The target is a YwqK family toxin-antitoxin system antitoxin from an unclassified Shewanella, or possibly one domain of it.

Target sequence: MQIEKIKENERTKKYYLDNVLHRDKGPAVIEFNECGTVVYEAYYSKGVNTRGNKPAVITYFDNGNVHTETYLFNSKRHRVDGAAVVSYDENGNVIEQWFFKNGKEQPLQQDLTMVDIEKI

Starting binder: MTLEELEAELEEILANSENLTLEEFKEQLIDAGKRFYKAQGGKGLRALRRALFEVNDGYFDKLAKRGAPEEGAEAEKVINEVIDEVKAQ

Backbone model:
């Protein structure tokens, strides 16, 4: 059996396998605010910040709603068919998107172009 | 402070970052970001975030090369924290 270890203090919890961050199911790093609400999650597989077709890093508002999602492959911002970084307002509306492949920002995609709203 | 001046300052922070703790690095990013945001009249957060992606990735790349790779995910948290602090001024 590999050596498993959990390190935690009042605001963080980290899961390790063989001295590297790792968790089979769920985030390997969890951070809480002062009220005990989860505000940060990061997924690791054998020391690498990565997650298949799901966000590898998620931050939350204090109300528990998603604030940002970051898709990472091999520790680099990466998403083939969508924005690798997505930010939301407190009501769940997308307010910002960034496109990356292998850590390199990509040109804006047409289907993500904002409608022309000069008053904004 | 122009965007070009911000980018130059962030590159200098990164170039000198090997002697900085994560908190010291973040504090320098916040200071530069606040000055940029104020100079831009409360605008420019997207340009600031773009610049932060590059400098912050450089810092965590240096940490990984020094045997501290487990802090990589904190890169994304640091960017959010800097943006939040800049907006809060």
């Amino acid at each position: 059996m590999q050596i498993e270890k959990i390190k935690e203090n009042e605001r963080t919890k980290k899961y390790y396998l063989d001295n590297v961050l790792h968790r089979d199911k769920g985030p390997a790093v969890i951070e809480f605010n002062e009220c005990g609400t989860v505000v940060y999650e990061a997924y690791y597989s054998k020391g690498v910040n990565t997650r298949g077709n799901k966000p590898a890093v998620i931050t939350y508002f204090d109300n528990g709603n998603v604030h940002t999602e970051t898709y990472l492959f091999n520790s680099k911002r990466h998403r083939v068919d969508g924005a690798a970084v997505v930010s939301y307002d407190e009501n769940g509306n997308v307010i910002e998107q960034w496109f990356f492949k292998n850590g390199k920002e990509q040109p804006l995609q047409q289907d993500l172009t904002m409608v022309d709203i000069e008053k904004i | 402070m122009t965007l070009e001046e911000l980018e130059a300052e962030l590159e200098e922070i990164l170039a000198n970052s090997e002697n900085l703790t994560l908190e010291e690095f973040k504090e320098q990013l916040i200071d530069a970001g606040k000055r940029f945001y104020k100079a831009q009249g409360g605008k420019g957060l997207r340009a600031l975030r773009r610049a932060l992606f590059e400098v912050n990735d450089g810092y965590f790349d240096k940490l990984a090369k020094r045997g501290a790779p487990e802090e990589g995910a904190e890169a994304e948290k640091v960017i959010n924290e800097v943006i939040d602090e800049v907006k809060a001024q």

All structures and binding effects here are model predictions, so experiments could tell a different story.

## Trial 1: F53M

The binder's F53, on helix 3, rests against the target's R77, V85, W98 and F100. With methionine there, predicted binding is essentially unchanged, and the starting design remains the parent sequence. M53 loses V85 but reaches the others, suggesting that a long, flexible hydrophobic side chain can stand in for the ring.

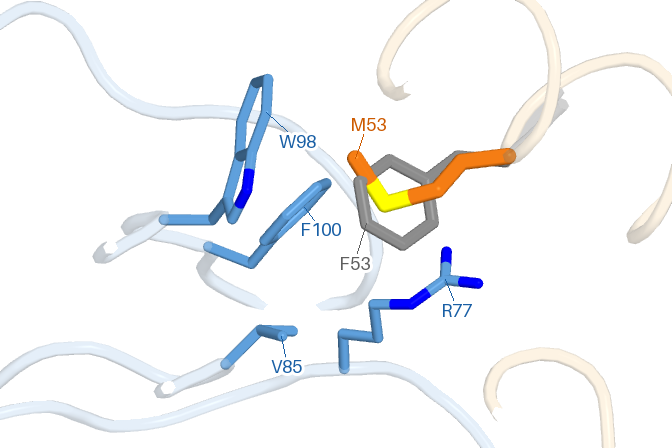
F53M among target residues R77, V85, W98 and F100, with the old side chain gray, the new one orange and the target's residues blue. Here and below, any dashes link polar atoms that lie close in one sampled model; some don't hold up in repeat predictions, and the text doesn't count them.

## Trial 2: A73D and N80S

The binder's loop residue A73 hydrogen-bonds through its backbone to the target's Y40 and Y44, while N80, on helix 4, bonds to target T59 and T68. The pair is predicted to be harmless, but is not kept. D73 gains a salt bridge to target K14 and loses the Y44 bond, and the shorter S80 only grazes the threonines. Gains and losses may cancel.

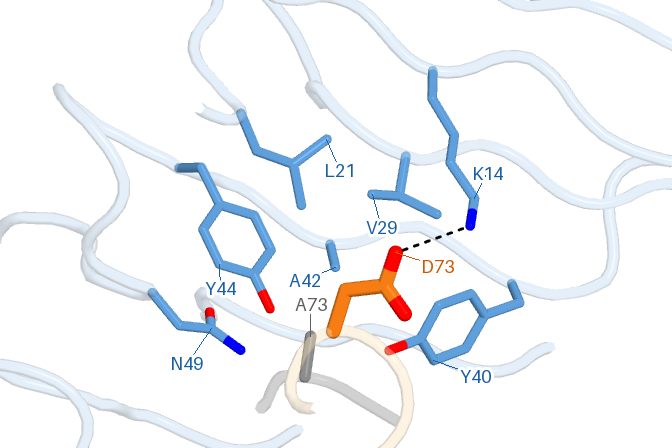
A73D near target K14, L21, Y40 and Y44.

## Trial 3: R46H and R50V

Both helix 3 arginines lie against the target's W98. R46 also forms a salt bridge with target E96 and bonds to the Q97 backbone, while R50 pairs with E105. The variant ranks far worse, and the model cannot place it reliably. Shorter, largely uncharged side chains probably cannot hold those glutamates.

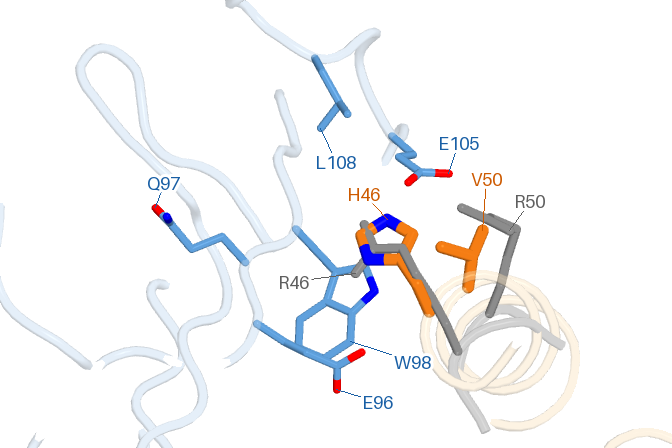
R46H and R50V beside target E96, Q97, W98 and E105.

## Trial 4: A75P

A75, at the start of the binder's helix 4, makes no lasting contact with the target. Proline ranks better and joins the parent sequence. It adds no contact, and binder E70 even slips off target L21. Proline often suits a helix's first turn, so it may steady the neighboring interface residues.

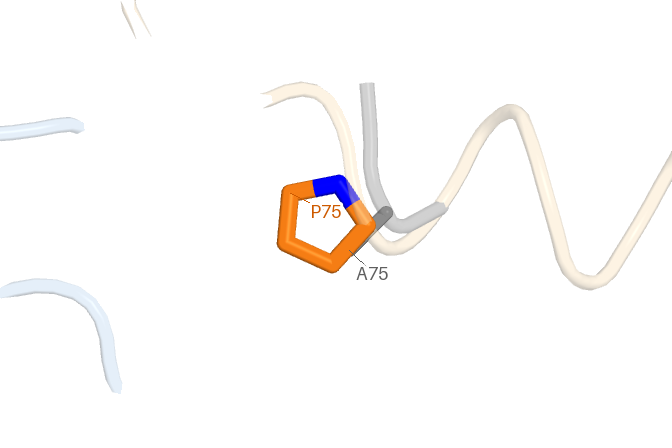
A75P, with no target residue close enough to draw.

## Trial 5: R46Y and N80T

These edits replace the binder arginine that meets target E96, Q97 and W98, and the asparagine bonded to target T68. Predicted binding is reduced. Y46 still leans on E96 and W98, but without the salt bridge or backbone bond, and T80 touches T59 without hydrogen bonding. Simple contact seems a poor substitute for these polar links.

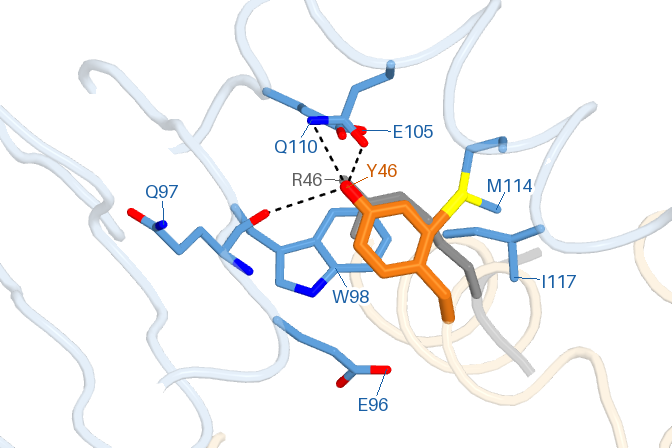
R46Y near target E96, Q97 and W98.

## Trial 6: K43L and K77V

The binder's K43, on helix 3, has no regular target partner. Its K77, on helix 4, lies against target Y40 and forms a salt bridge with E31. Together the edits are predicted to be very harmful. V77 keeps only Y40, the binder shifts, and its E76 leaves target V57. The lost charge pair is the likelier cause, since L43 stays out of contact.

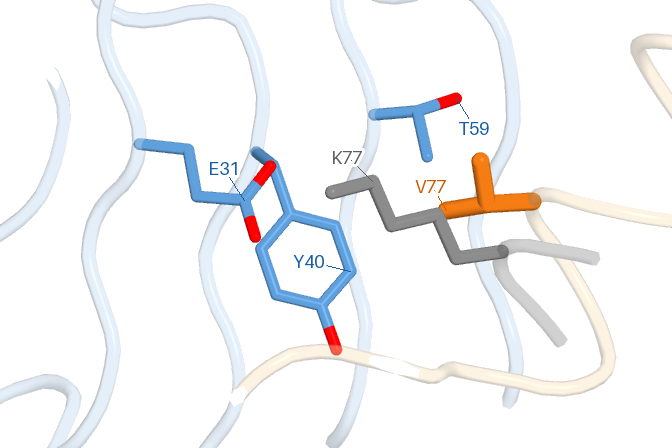
K77V beside target E31, Y40 and T59.

## Trial 7: R46Y and K77N

Binder R46 and K77 hold the target's E96 and E31, respectively. Replacing both ranks far worse and leaves no dependable binding arrangement. Tyrosine and asparagine can form hydrogen bonds but carry no charge, so two separate parts of the interface probably weaken at once.

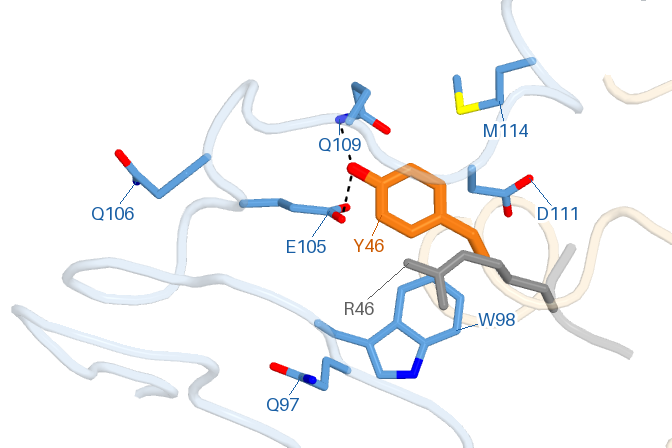
R46Y near target Q97, W98 and E105.

## Trial 8: R50Q and E74R

Binder R50 contacts target W98 and E105, and the loop residue E74 sits against target Y40. Predicted binding is sharply reduced. R74 gains a salt bridge to target E31, but Q50 leaves W98 and only hydrogen-bonds to E105, while binder R46 loses its bridge to E96. The losses along helix 3 may outweigh the gain, though neither edit is tested alone.

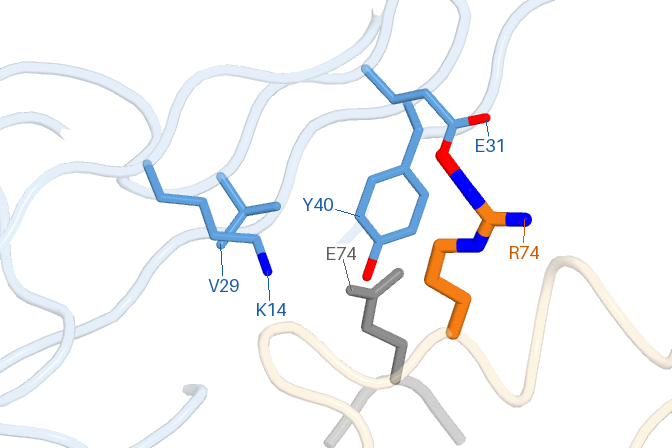
E74R among target K14, V29, E31 and Y40.

## Trial 9: E23A and G58A

Neither E23, on the binder's helix 2, nor G58, on helix 3, consistently touches the target. The pair is predicted to be helpful, and both alanines enter the parent sequence. Contacts do not explain the gain. Alanine favors a helix much more than glycine does, so A58 may firm up helix 3, but E23A could contribute too.

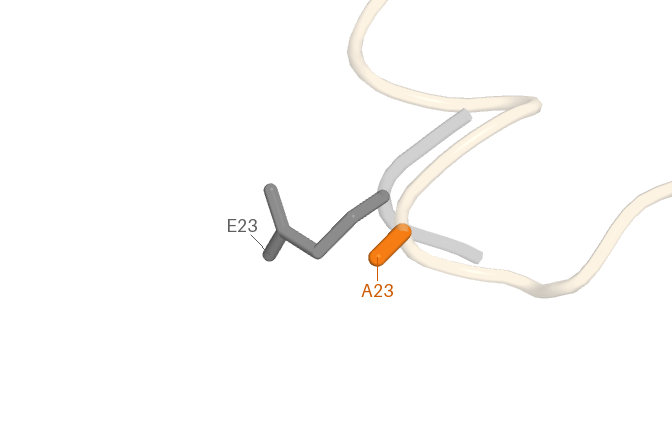
E23A, with no target residue near enough to show.

## Trial 10: R46L and F53L

Binder R46 reaches target E96, Q97 and W98, while F53 covers R77, V85, W98 and F100. With leucine at both positions, the design ranks far worse. L46 retains only W98, and L53 just brushes target R77 and F100. Leucine lacks the charge of one residue and apparently the reach of the other.

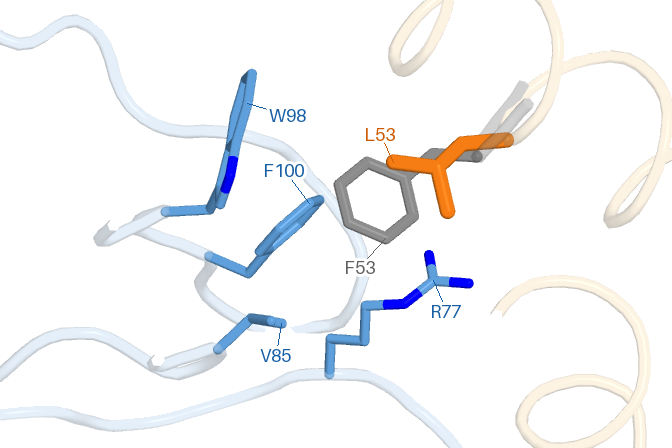
F53L facing target R77, V85, W98 and F100.

## Trial 11: R46F and K77Y

Here aromatic rings replace the binder's partners for target E96 and E31. The change is predicted to be very harmful, and the binder's placement becomes uncertain. Rings might seem suited to the target's nearby W98 and Y40, but they cannot replace the salt bridges.

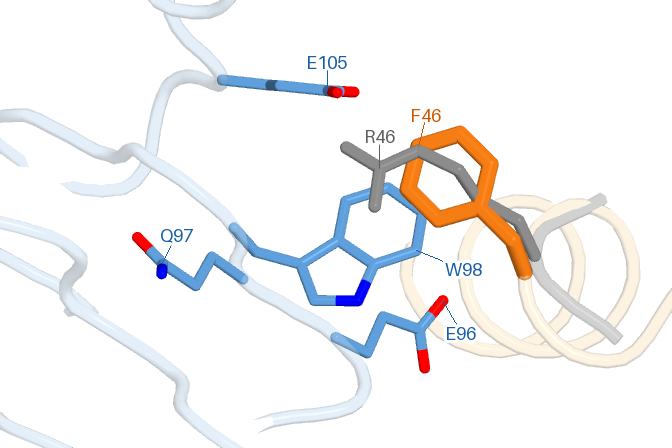
R46F, overlaid on the parent's pose, with target E96, Q97, W98 and E105.

## Trial 12: E74L and I79F

Binder E74 now touches target V29 and hydrogen-bonds to Y40, while I79, on helix 4, only skims target R77. Predicted binding is greatly reduced. L74 trades its old partners for target Y44, and F79 finds none. Losing the loop's polar contact could be responsible, as could a bulky ring disturbing the binder's own fold.

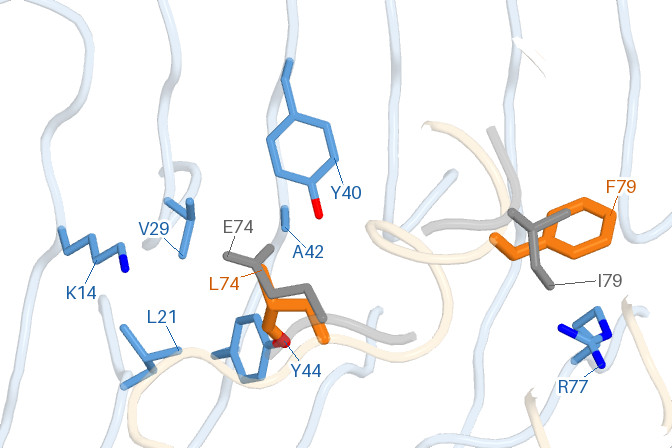
E74L and I79F with target V29, Y40, Y44 and R77.

## Trial 13: R49L and F53E

The binder's R49, on helix 3, pairs with target E96 and lies against W98, which F53 also touches. The variant ranks far worse, with no trustworthy model of the complex. A likely reason is that it removes a salt bridge while pushing a negative charge into a mostly hydrophobic patch.

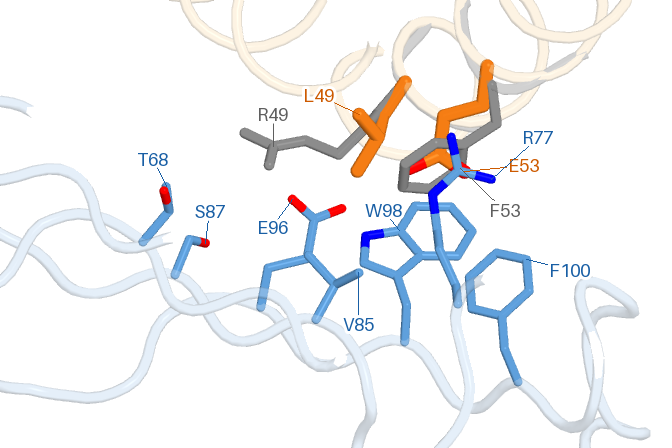
F53E and R49L, overlaid on the parent's pose, near target R77, V85, E96, W98 and F100.

## Trial 14: A68L

A68 sits in a binder loop without a stable target contact. Leucine is predicted to be harmless, and the parent sequence stays as it is. Binder E76 loses touch with target R77, but L68 engages nothing, so the added bulk seems to matter little.

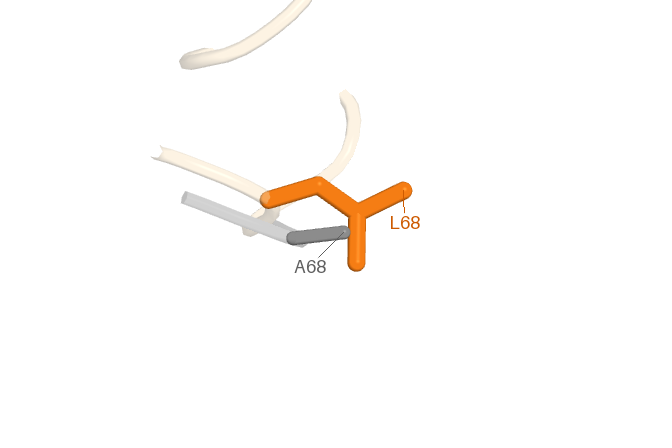
A68L, with no target residue within drawing range.

## Trial 15: E71L and K77I

The binder's loop residue E71 forms a salt bridge with target K7, and K77 forms one with target E31. Making both hydrophobic is predicted to be very harmful. L71 disengages, I77 keeps only Y40, and binder E74 loses its hold on that tyrosine. New bonds from the loop backbone to target Y40 and Y44 apparently cannot compensate.

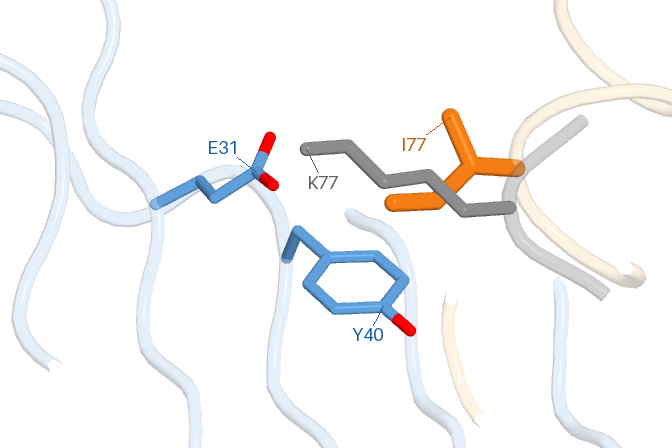
K77I next to target E31 and Y40.

## Trial 16: F53S

This edit alone replaces the binder ring that covers target R77, V85, W98 and F100. Predicted binding is strongly reduced. S53 only grazes R77, and the effect spreads: binder R46 loses its bridge to target E96, and R50 comes off W98. Filling this patch appears to help seat the rest of helix 3.

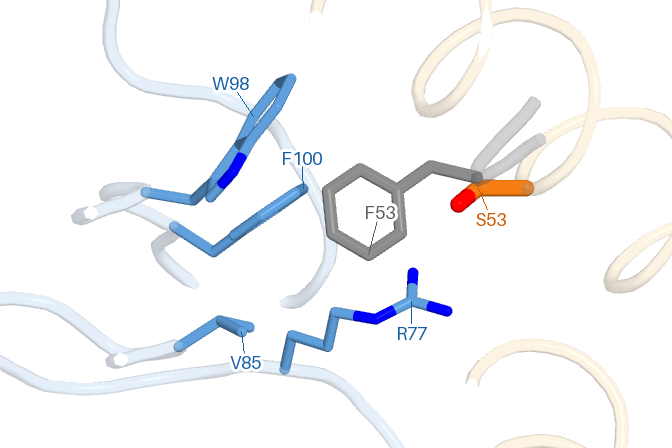
F53S opposite target R77, V85, W98 and F100.

## Trial 17: P69L and E74K

In the binder's loop, P69 has no persistent target contact, while E74 meets target V29 and Y40. The variant ranks better and becomes the parent sequence. K74 stays against Y40, bonds to target T12 and forms a salt bridge with E31. Binder E71 gains a bond to target K14 and N80 one to T59, although E76 loses several contacts.

A positive charge plausibly suits the neighborhood of E31. Arginine made that bridge in trial 8 too, but came with losses on helix 3. L69 touches nothing, yet removing proline may reshape the loop, so the credit belongs to the pair.

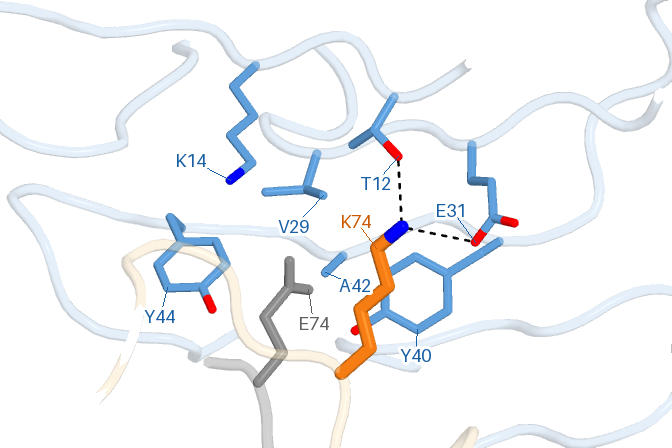
E74K among target T12, V29, E31 and Y40.

## Trial 18: E76K and K77R

On helix 4, binder E76 touches target V57, and K77 holds E31 and Y40. The pair ranks far worse, and the model finds no convincing fit. K76 may be repelled by target R77, which E76 paired with in the starting design. Arginine at binder position 77 keeps the charge but may have the wrong shape.

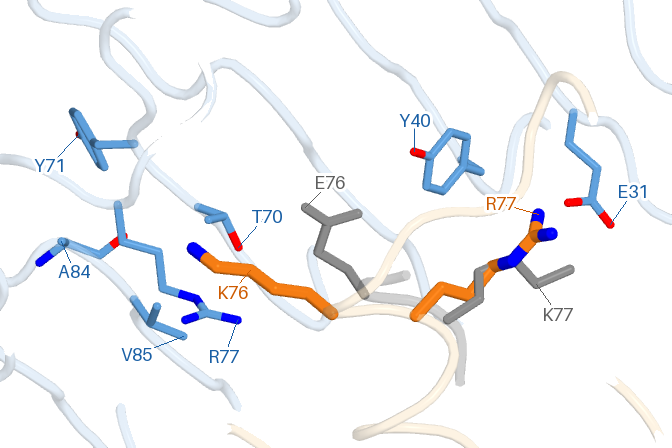
E76K and K77R, overlaid on the parent's pose, near target E31, Y40, T70 and R77.

## Trial 19: F53R and E71K

Binder F53 occupies the patch around target W98, while E71 now bonds to target K14 and Y16 and touches L21. Predicted binding is heavily reduced, and the docking becomes unreliable. Both edits plausibly bring like charges together: R53 near target R77, and K71 near target K14.

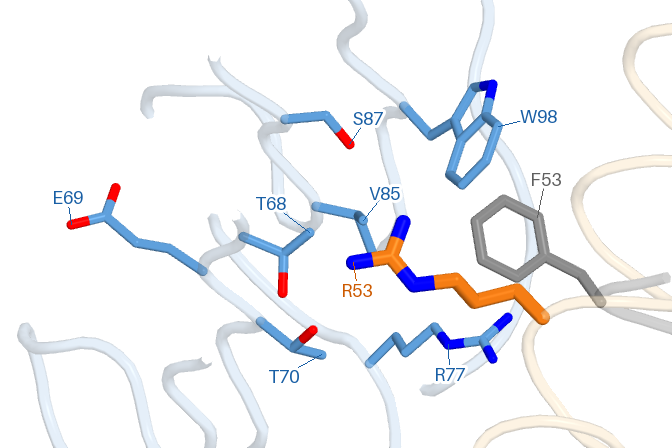
F53R near target R77, V85 and W98.

## What this target wants

The best design comes from trial 17 and carries E23A, G58A, P69L, E74K and A75P. It ranks far better than the start, with a confidently predicted interface.

Final binder: MTLEELEAELEEILANSENLTLAEFKEQLIDAGKRFYKAQGGKGLRALRRALFEVNDAYFDKLAKRGALEEGAKPEKVINEVIDEVKAQ

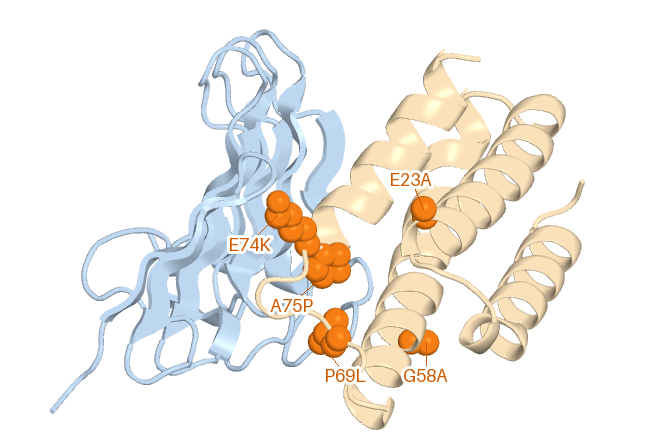
The final complex, with the target pale blue, the binder pale orange and side chains that differ from the start as orange spheres.

On the binder's helix 3, the predictions favor a large hydrophobic side chain at 53, phenylalanine or methionine, against target V85, W98 and F100. Around it, arginines at 46, 49 and 50 flank W98 and pair with target E96 and E105, while D57 pairs with target R77.

In the loop and helix 4, they favor lysines at 74 and 77, which meet target E31 and Y40. Binder E71, E76 and N80 complete this face, though serine at 80 is tolerated alongside A73D. Away from direct contact, proline at 75 and the alanine pair at 23 and 58 help, perhaps by steadying the fold.

The predictions argue against small or charged residues at 53, removing the positive charge at 46, 49, 50 or 77, and adding it at 71 or 76. Most of these warnings come from paired edits, so the clearest single lesson is to keep position 53 well filled.